# Side-chain changes in a minibinder against archease

The target was archease from a Candidatus Woesearchaeota archaeon.

Target sequence: MKKFEFLEHTADVFIVGKGKTLKEAFQNCAFGLNQYMVDLKNVEPKIQKNISAKGEDVKSLLVEFLTQFLILQDSEGLIFSDINVTRLDEKKFEIDAIAKGEKYNPKKHEAGAHIKAITYHEMEIKKSKNIYSIKFLVDI

Starting minibinder sequence: MSKEAKEIRDKLFELIDELYELLDEIEKVEYDKEHEKEFKEFEKILDKLEKKSKKLKKRVKGKKHPIYRVMDFQLDLQLDDIKELKKEIKKKR

The predicted pose of the binder on its target:
Amino acid sequence: MKKFEFLEHTADVFIVGKGKTLKEAFQNCAFGLNQYMVDLKNVEPKIQKNISAKGEDVKSLLVEFLTQFLILQDSEGLIFSDINVTRLDEKKFEIDAIAKGEKYNPKKHEAGAHIKAITYHEMEIKKSKNIYSIKFLVDI
Amino acid sequence: MSKEAKEIRDKLFELIDELYELLDEIEKVEYDKEHEKEFKEFEKILDKLEKKSKKLKKRVKGKKHPIYRVMDFQLDLQLDDIKELKKEIKKKR
């Protein structure tokens, strides 16, 4: 029974971002992603990074955008507690953001968690009235 | 993920889906005097969703696994949506 639970357990971490605009929903997806990796309560916005991404559609744009956070975490050890999407072009599928955070420090930031990848599997982007809801699955 | 975390996640997703379905229903109805009963029913459903969301938020509070931090954040977003919808309906009445 344990082995079946582990095998069925993989890729079951869903994150939801919501907003009154697609831009805000993307921003909250990024915040949720960083919140999974570390408790952002103790992450000071000392280091700024400019993040840009381009996709072929809205879903691929989200994957490319969120992946930039994983790349920066892997390459520079950065976790971001302040994420401001400054531009989202829904026709060209382009995004620009300013992210602020600091290097992960296990003595300051407590327990961290690793995310291997953002997946397309079971990704949902819904809109009704002025509410966007994005659900995405991460590979841990 | 623990059995408890999976249960909370599933309930959270049910609440998110219920809110989305309610939004679709609200979009179909223009507010006027002939639809007053429908908007009162929408407010009752929103109150119910709010109570369920707050209950679920209490269950995630203080838990250590990272998934609970994410679900707590997701519940804040859910409650913000409910709050804004209640304000929008009240303005139309």

All structures and outcomes below were predicted by computation, and none was tested experimentally.

## 1. Positions 24, 69 and 70

The first mutant of the binder had leucine in place of Asp24, phenylalanine in place of Arg69 and tyrosine in place of Val70. Computed binding went down sharply, and no reliable complex emerged.

On the binder's third helix, Arg69 had hydrogen-bonded to the backbone of target Gln35 and Tyr36, which a phenylalanine side chain cannot do. Val70 had rested against target Ile15 and Tyr36, where tyrosine may have been too bulky, while Asp24, on the first helix, had only grazed target Ser128. No single change could be blamed, and the starting design remained the reference.

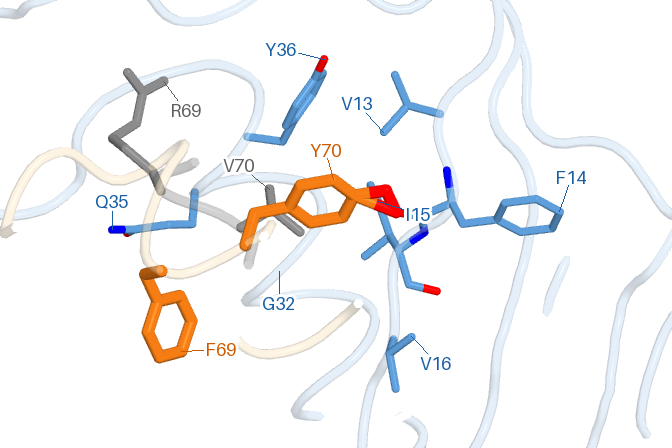
Tyrosine in place of Val70 and phenylalanine in place of Arg69 near target Ile15, Gln35 and Tyr36, with old side chains gray, new ones orange and target residues blue. Here and below, any dashes link polar atoms that lie close in one sampled model; the text goes by what most predictions agree on, which may be fewer bonds.

## 2. Positions 65, 78 and 84

Leucine in place of His65, tyrosine in place of Gln78 and tyrosine in place of Glu84 were together predicted to be very harmful. The mutant had no dependable pose and was dropped.

The binder's loop residue His65 had lacked a steady partner, but Gln78 had hydrogen-bonded to target Lys18, and Glu84 had formed a salt bridge with target Lys20. Aromatic rings may have been poor substitutes beside these lysines.

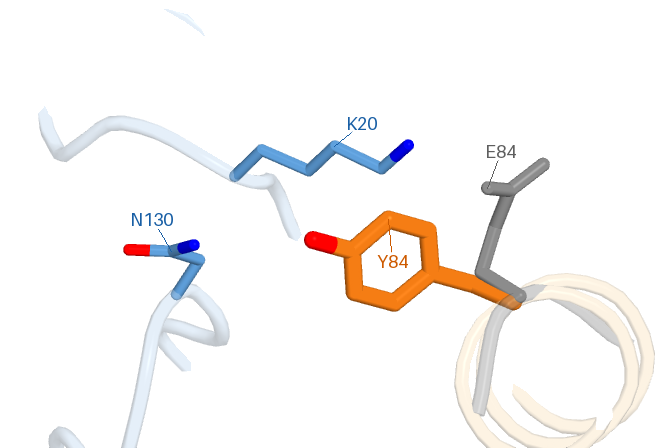
Tyrosine in place of Glu84, overlaid on the reference pose near target Lys20 and Asn130.

## 3. Position 69

Alanine in place of the binder's Arg69 was computed to be strongly unfavorable. No convincing complex formed, so arginine stayed.

A methyl group could replace neither the hydrogen bonds to the backbone of target Gln35 and Tyr36 nor the packing against Gln35, Val38 and Asp39. Since this was the only change, the arginine appeared to be an anchor.

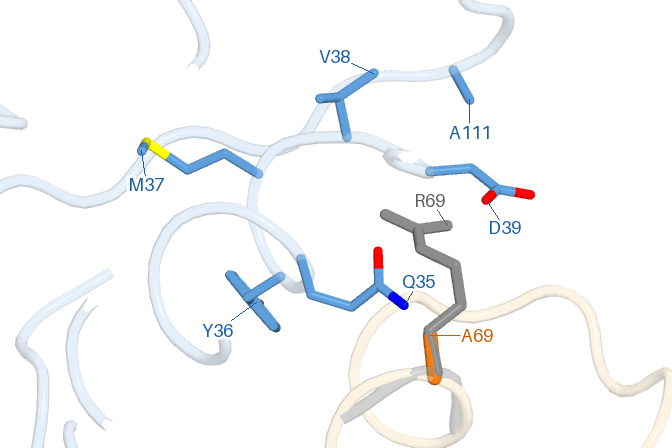
Alanine in place of Arg69, overlaid on the reference pose beside target Gln35 through Asp39.

## 4. Position 74

With isoleucine in place of Gln74, on the binder's third helix, computed binding went up. This mutant became the reference.

Glutamine had packed against target Ile15 and Val16 and hydrogen-bonded to the Val16 backbone. Isoleucine kept the packing without the bond, suggesting that a nonpolar fit mattered more on this strand. Elsewhere, binder Ile67 gained contact with target Val13, and binder Ile16 lost contact with target Val16.

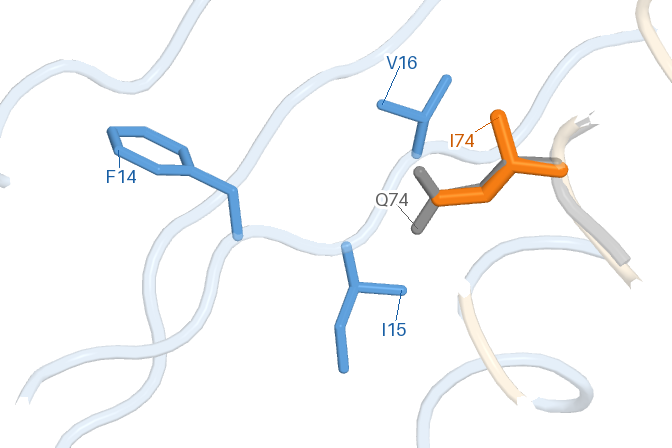
Isoleucine in place of Gln74 beside target Phe14, Ile15 and Val16.

## 5. Position 70

Leucine in place of the binder's Val70 was predicted to be beneficial and was carried forward.

Leucine retained valine's contacts with target Ile15 and Tyr36 and also reached Gly32, probably filling the space between the target's strand and helix better. Binder Arg69 added a hydrogen bond to the backbone of target Met37, and binder Ile16 regained target Val16.

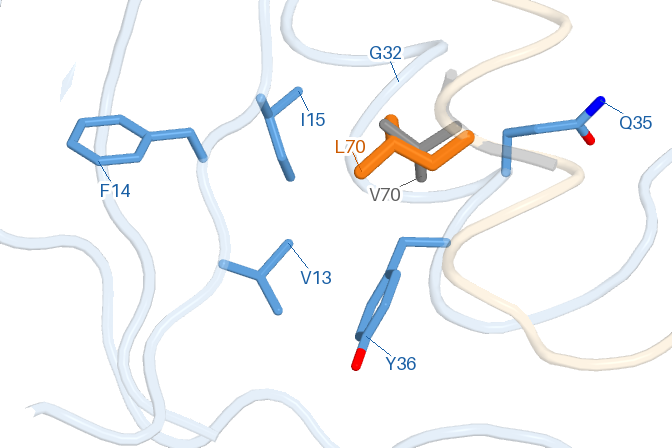
Leucine in place of Val70 among target Ile15, Gly32 and Tyr36.

## 6. Positions 23 and 55

The next mutant combined alanine in place of Leu23 with glutamate in place of Lys55. The pair was computed to be favorable, and both changes entered the reference.

Leu23 had packed against target Ser128 and Ile131, which alanine only brushed. Position 55, on the binder's second helix, had no steady target contact before or after. Binder Tyr20 and Asp24 gained hydrogen bonds to target Lys127 and Ser128, respectively, and binder Leu85 reached target Ile131, although binder Lys6 and Ile67 lost contacts. The smaller side chain may have let the helices settle differently, but neither change was tested alone.

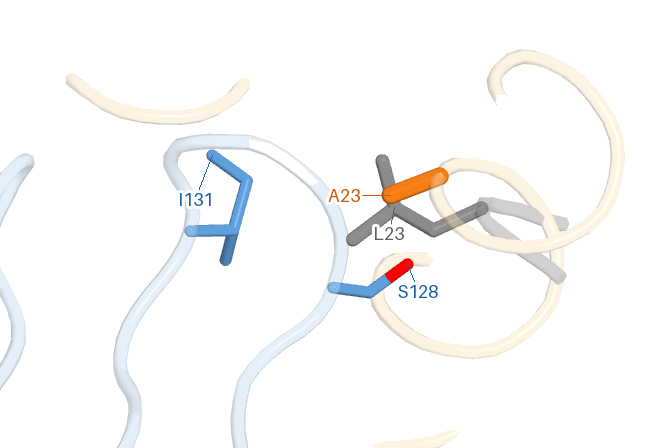
Alanine in place of Leu23 near target Ser128 and Ile131.

## 7. Positions 27, 70 and 73

Computed binding fell steeply with alanine in place of Glu27, alanine in place of Leu70 and leucine in place of Phe73. No reliable pose was found, and the reference stood.

Glu27 had hydrogen-bonded to the backbone of target Lys129, Leu70 had sat between target Ile15 and Tyr36, and Phe73 had covered target Asn28, Phe31 and Gly32. Shrinking all three probably removed too much contact surface.

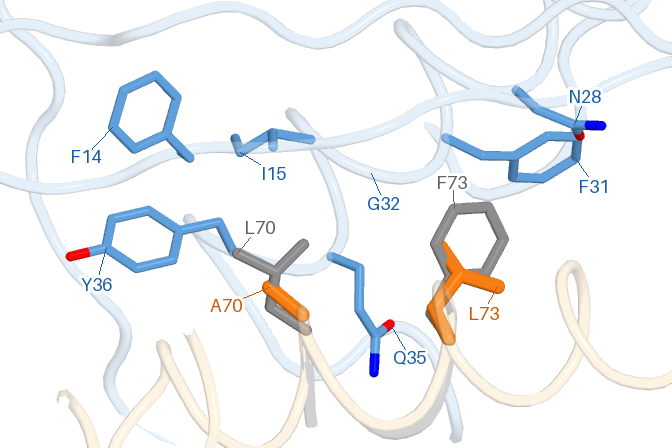
Leucine in place of Phe73 and alanine in place of Leu70 near target Ile15, Asn28, Phe31, Gly32 and Tyr36.

## 8. Positions 70, 77 and 85

Methionine in place of Leu70, valine in place of Leu77 and tyrosine in place of Leu85 were predicted to be highly deleterious. The mutant lacked a credible pose and was discarded.

These binder leucines had packed along the interface: Leu70 against target Ile15, Gly32 and Tyr36, Leu77 against Gly17, Lys18 and Asn28, and Leu85 against Ile131. The replacements were also largely hydrophobic, so shape may have been the problem, though the position responsible was unclear.

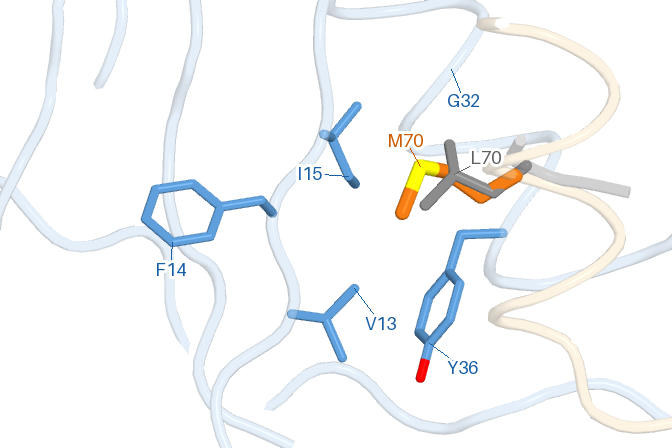
Methionine in place of Leu70 near target Ile15, Gly32 and Tyr36.

## 9. Positions 13, 24 and 27

The binder's first helix received methionine in place of Phe13, glutamate in place of Asp24 and phenylalanine in place of Glu27. This combination was predicted to be helpful and became the reference.

Met13 traded target Phe14 for Val16 while keeping Lys135. Glu24 lost the hydrogen bond to target Ser128. Phe27 gave up the bond to the target Lys129 backbone but lay across Ser128, Lys129 and Ile131. Binder Ile67 also regained target Val13, and binder Glu84 bonded to target Asn130. Added packing may have outweighed the lost bonds, but the credit could not be divided.

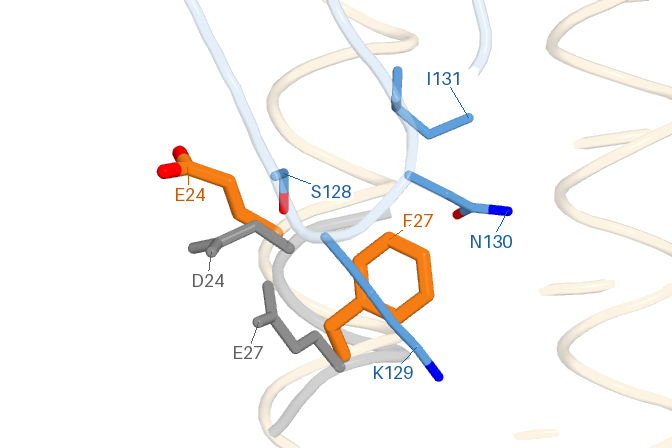
Phenylalanine in place of Glu27 and glutamate in place of Asp24 beside target Ser128 through Ile131.

## 10. Positions 13 and 77

Tyrosine in place of Met13, with phenylalanine in place of Leu77, was computed to be very unfavorable. Neither was kept.

Tyr13 packed on target Phe14 and bonded to its backbone, leaving Val16 and Lys135. Phe77 still touched target Lys18 and Asn28 but lost Gly17, and nearby binder Phe73 lost Asn28. Despite new polar contacts elsewhere, the rings may have kept the helices from seating closely.

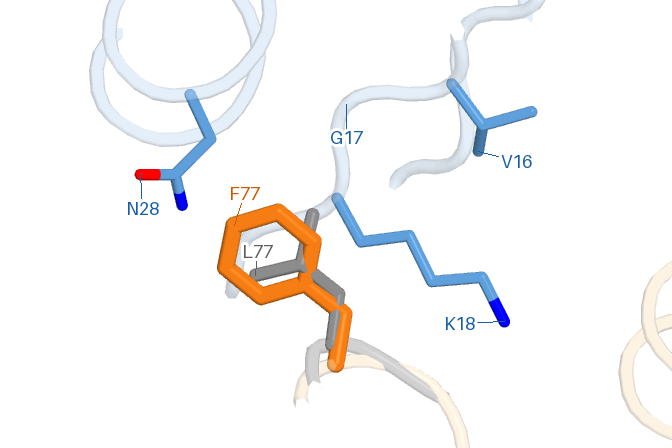
Phenylalanine in place of Leu77 near target Gly17, Lys18 and Asn28.

## 11. Positions 20, 24 and 78

With aspartate in place of Tyr20, glutamine in place of Glu24 and tyrosine in place of Gln78, computed binding dropped a long way. The reference was retained.

Tyr20 had lain along target Lys126, Lys127 and Ser128, bonding to the Lys127 backbone. Aspartate formed salt bridges with target Lys18 and Lys126 but covered less of this stretch, and binder Ile16 lost target Val16 and Lys18. Positions 24 and 78 made only glancing contact before and after. The lost packing may have mattered, though no change was isolated.

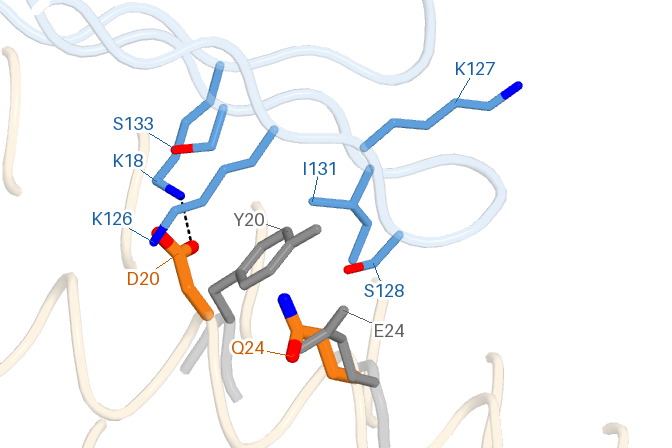
Aspartate in place of Tyr20 and glutamine in place of Glu24 near target Lys18, Lys126 and Ser128.

## 12. Position 74

Phenylalanine in place of the binder's Ile74 was predicted to be harmful, so isoleucine stayed.

The ring kept target Ile15 and Val16 and added Phe14. However, binder Arg69 lost its bond to target Met37, and binder Glu88 lost its salt bridge with target Lys129. The extra bulk may have nudged the third helix out of position.

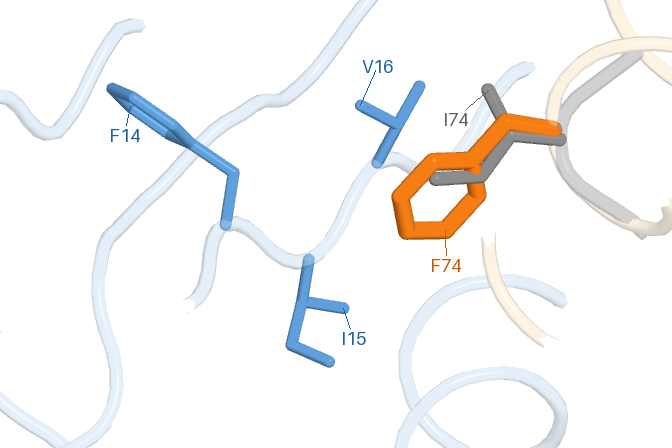
Phenylalanine in place of Ile74 against target Phe14, Ile15 and Val16.

## 13. Position 73

Computed binding went down with valine in place of the binder's Phe73, and the change was rejected.

Valine touched target Phe31 and Gln35 but no longer reached Asn28 or Gly32. Glycine leaves an open patch on a helix, which a broad ring probably covered better. Salt bridges gained elsewhere did not compensate.

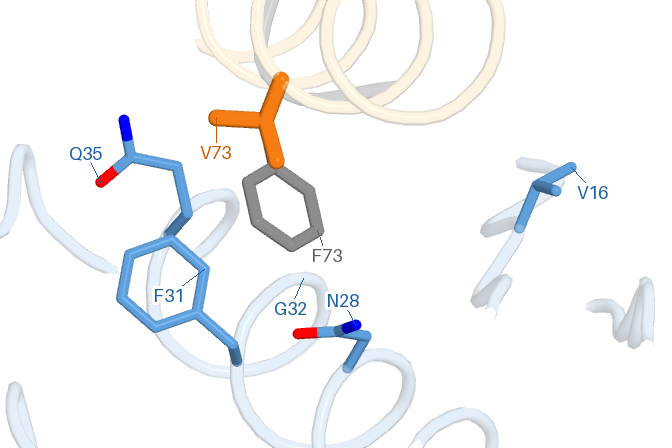
Valine in place of Phe73 near target Asn28, Phe31, Gly32 and Gln35.

## 14. Positions 23 and 27

Asparagine in place of Ala23 and glutamate in place of Phe27 were together predicted to be neutral. The reference did not change.

Alanine's light touch and phenylalanine's packing gave way to hydrogen bonds from both new residues to target Ser128 and Asn130, with Glu27 also bonding to the Lys129 backbone. Binder Glu84 and Glu88 lost polar contacts with the same loop. This edge of the target apparently accepted polar and nonpolar partners about equally.

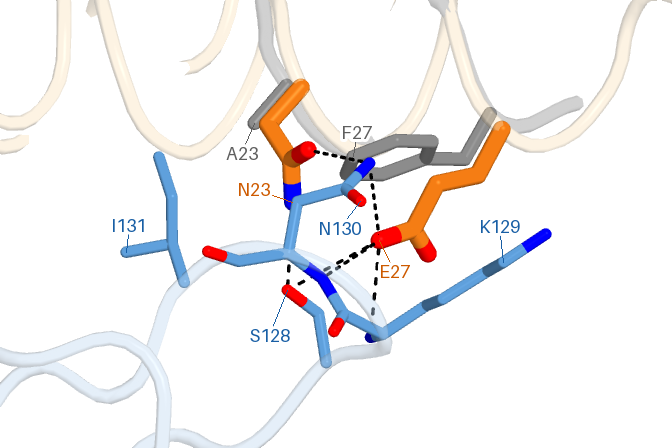
Glutamate in place of Phe27 and asparagine in place of Ala23 beside target Ser128 through Ile131.

## 15. Position 20

Glutamate in place of the binder's Tyr20 was predicted to be harmless but brought no gain, and tyrosine was kept.

Glutamate exchanged the ring's contacts for salt bridges with target Lys126 and Lys135 and a hydrogen bond to Ser133, while approaching the like-charged Glu124. These effects seemed to balance. Its greater reach may have distinguished it from the earlier aspartate, although that mutant carried other changes.

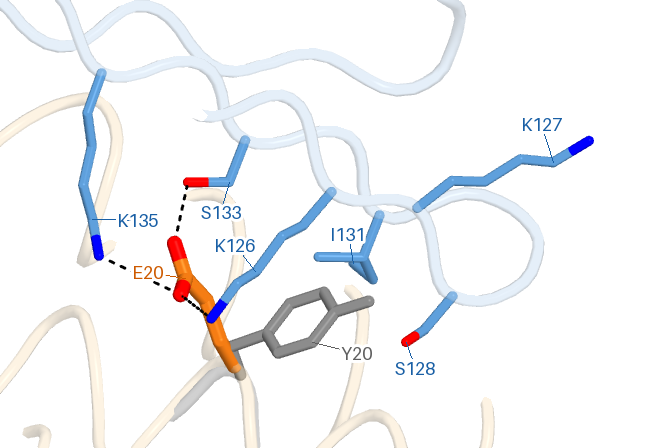
Glutamate in place of Tyr20 near target Lys126, Ser133 and Lys135.

## 16. Positions 78 and 88

Arginine in place of Gln78 and tyrosine in place of Glu88 were computed to be strongly unfavorable. No trustworthy complex emerged, and both were dropped.

Gln78 had only skimmed target Lys18, which arginine might repel. Glu88 had formed a salt bridge with target Lys129 and a hydrogen bond with Asn130. Both changes made the binder more positive opposite target lysines, a plausible cause.

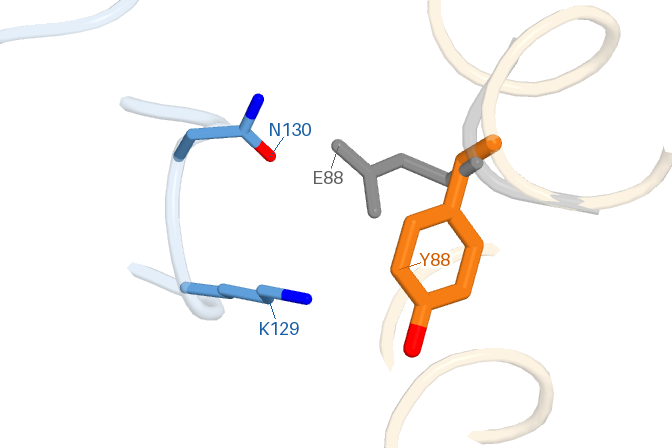
Tyrosine in place of Glu88, overlaid on the reference pose near target Lys129 and Asn130.

## 17. Position 70

Glutamine in place of the binder's Leu70 was predicted to be severely deleterious and was not adopted.

Glutamine still touched target Ile15 and Gly32 but lost Tyr36, while binder Arg69 lost target Met37 and Val38. A polar amide probably suited this hydrophobic site poorly and unsettled the neighboring anchor.

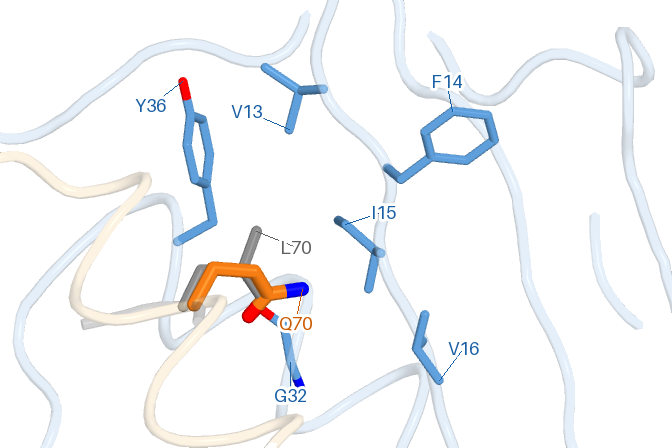
Glutamine in place of Leu70 among target Ile15, Gly32 and Tyr36.

## The best design and what the target wants

Mutant 9 was the best overall, with a confidently modelled interface and much better computed binding than the start. It carried Met13, Ala23, Glu24, Phe27, Glu55, Leu70 and Ile74.

Final sequence: MSKEAKEIRDKLMELIDELYELAEEIFKVEYDKEHEKEFKEFEKILDKLEKKSKELKKRVKGKKHPIYRLMDFILDLQLDDIKELKKEIKKKR

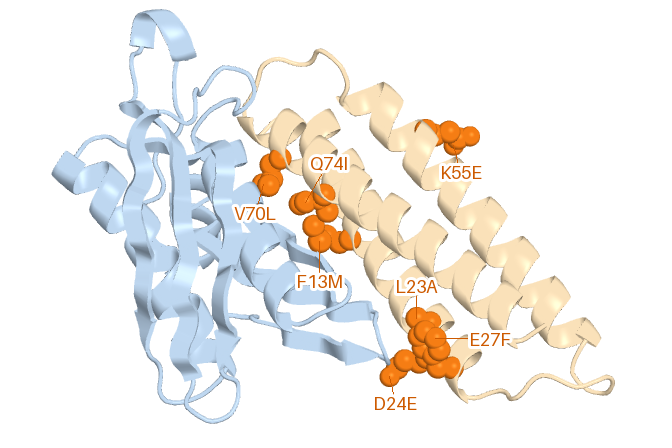
The whole final complex, with the target pale blue, the binder pale orange and side chains that differ from the start as orange spheres.

The predictions favored an interface carried by the binder's third helix. It needed arginine at 69 to bond to the target backbone from Gln35 to Met37, leucine at 70 between target Ile15 and Tyr36, a broad ring at 73 over target Phe31 and Gly32, and a compact hydrophobic side chain at 74 against target Ile15 and Val16. Evidence from combined changes also supported keeping binder Leu77 and the acidic Glu84 and Glu88 near the target's lysines.

The first helix allowed more choice. Tyrosine or glutamate served at 20, and positions 23 and 27 could pair alanine with phenylalanine or asparagine with glutamate. The predictions argued against shortening 69 or 73, putting a polar side chain at 70 or an aromatic ring at 74, and assuming that extra salt bridges would repay lost packing.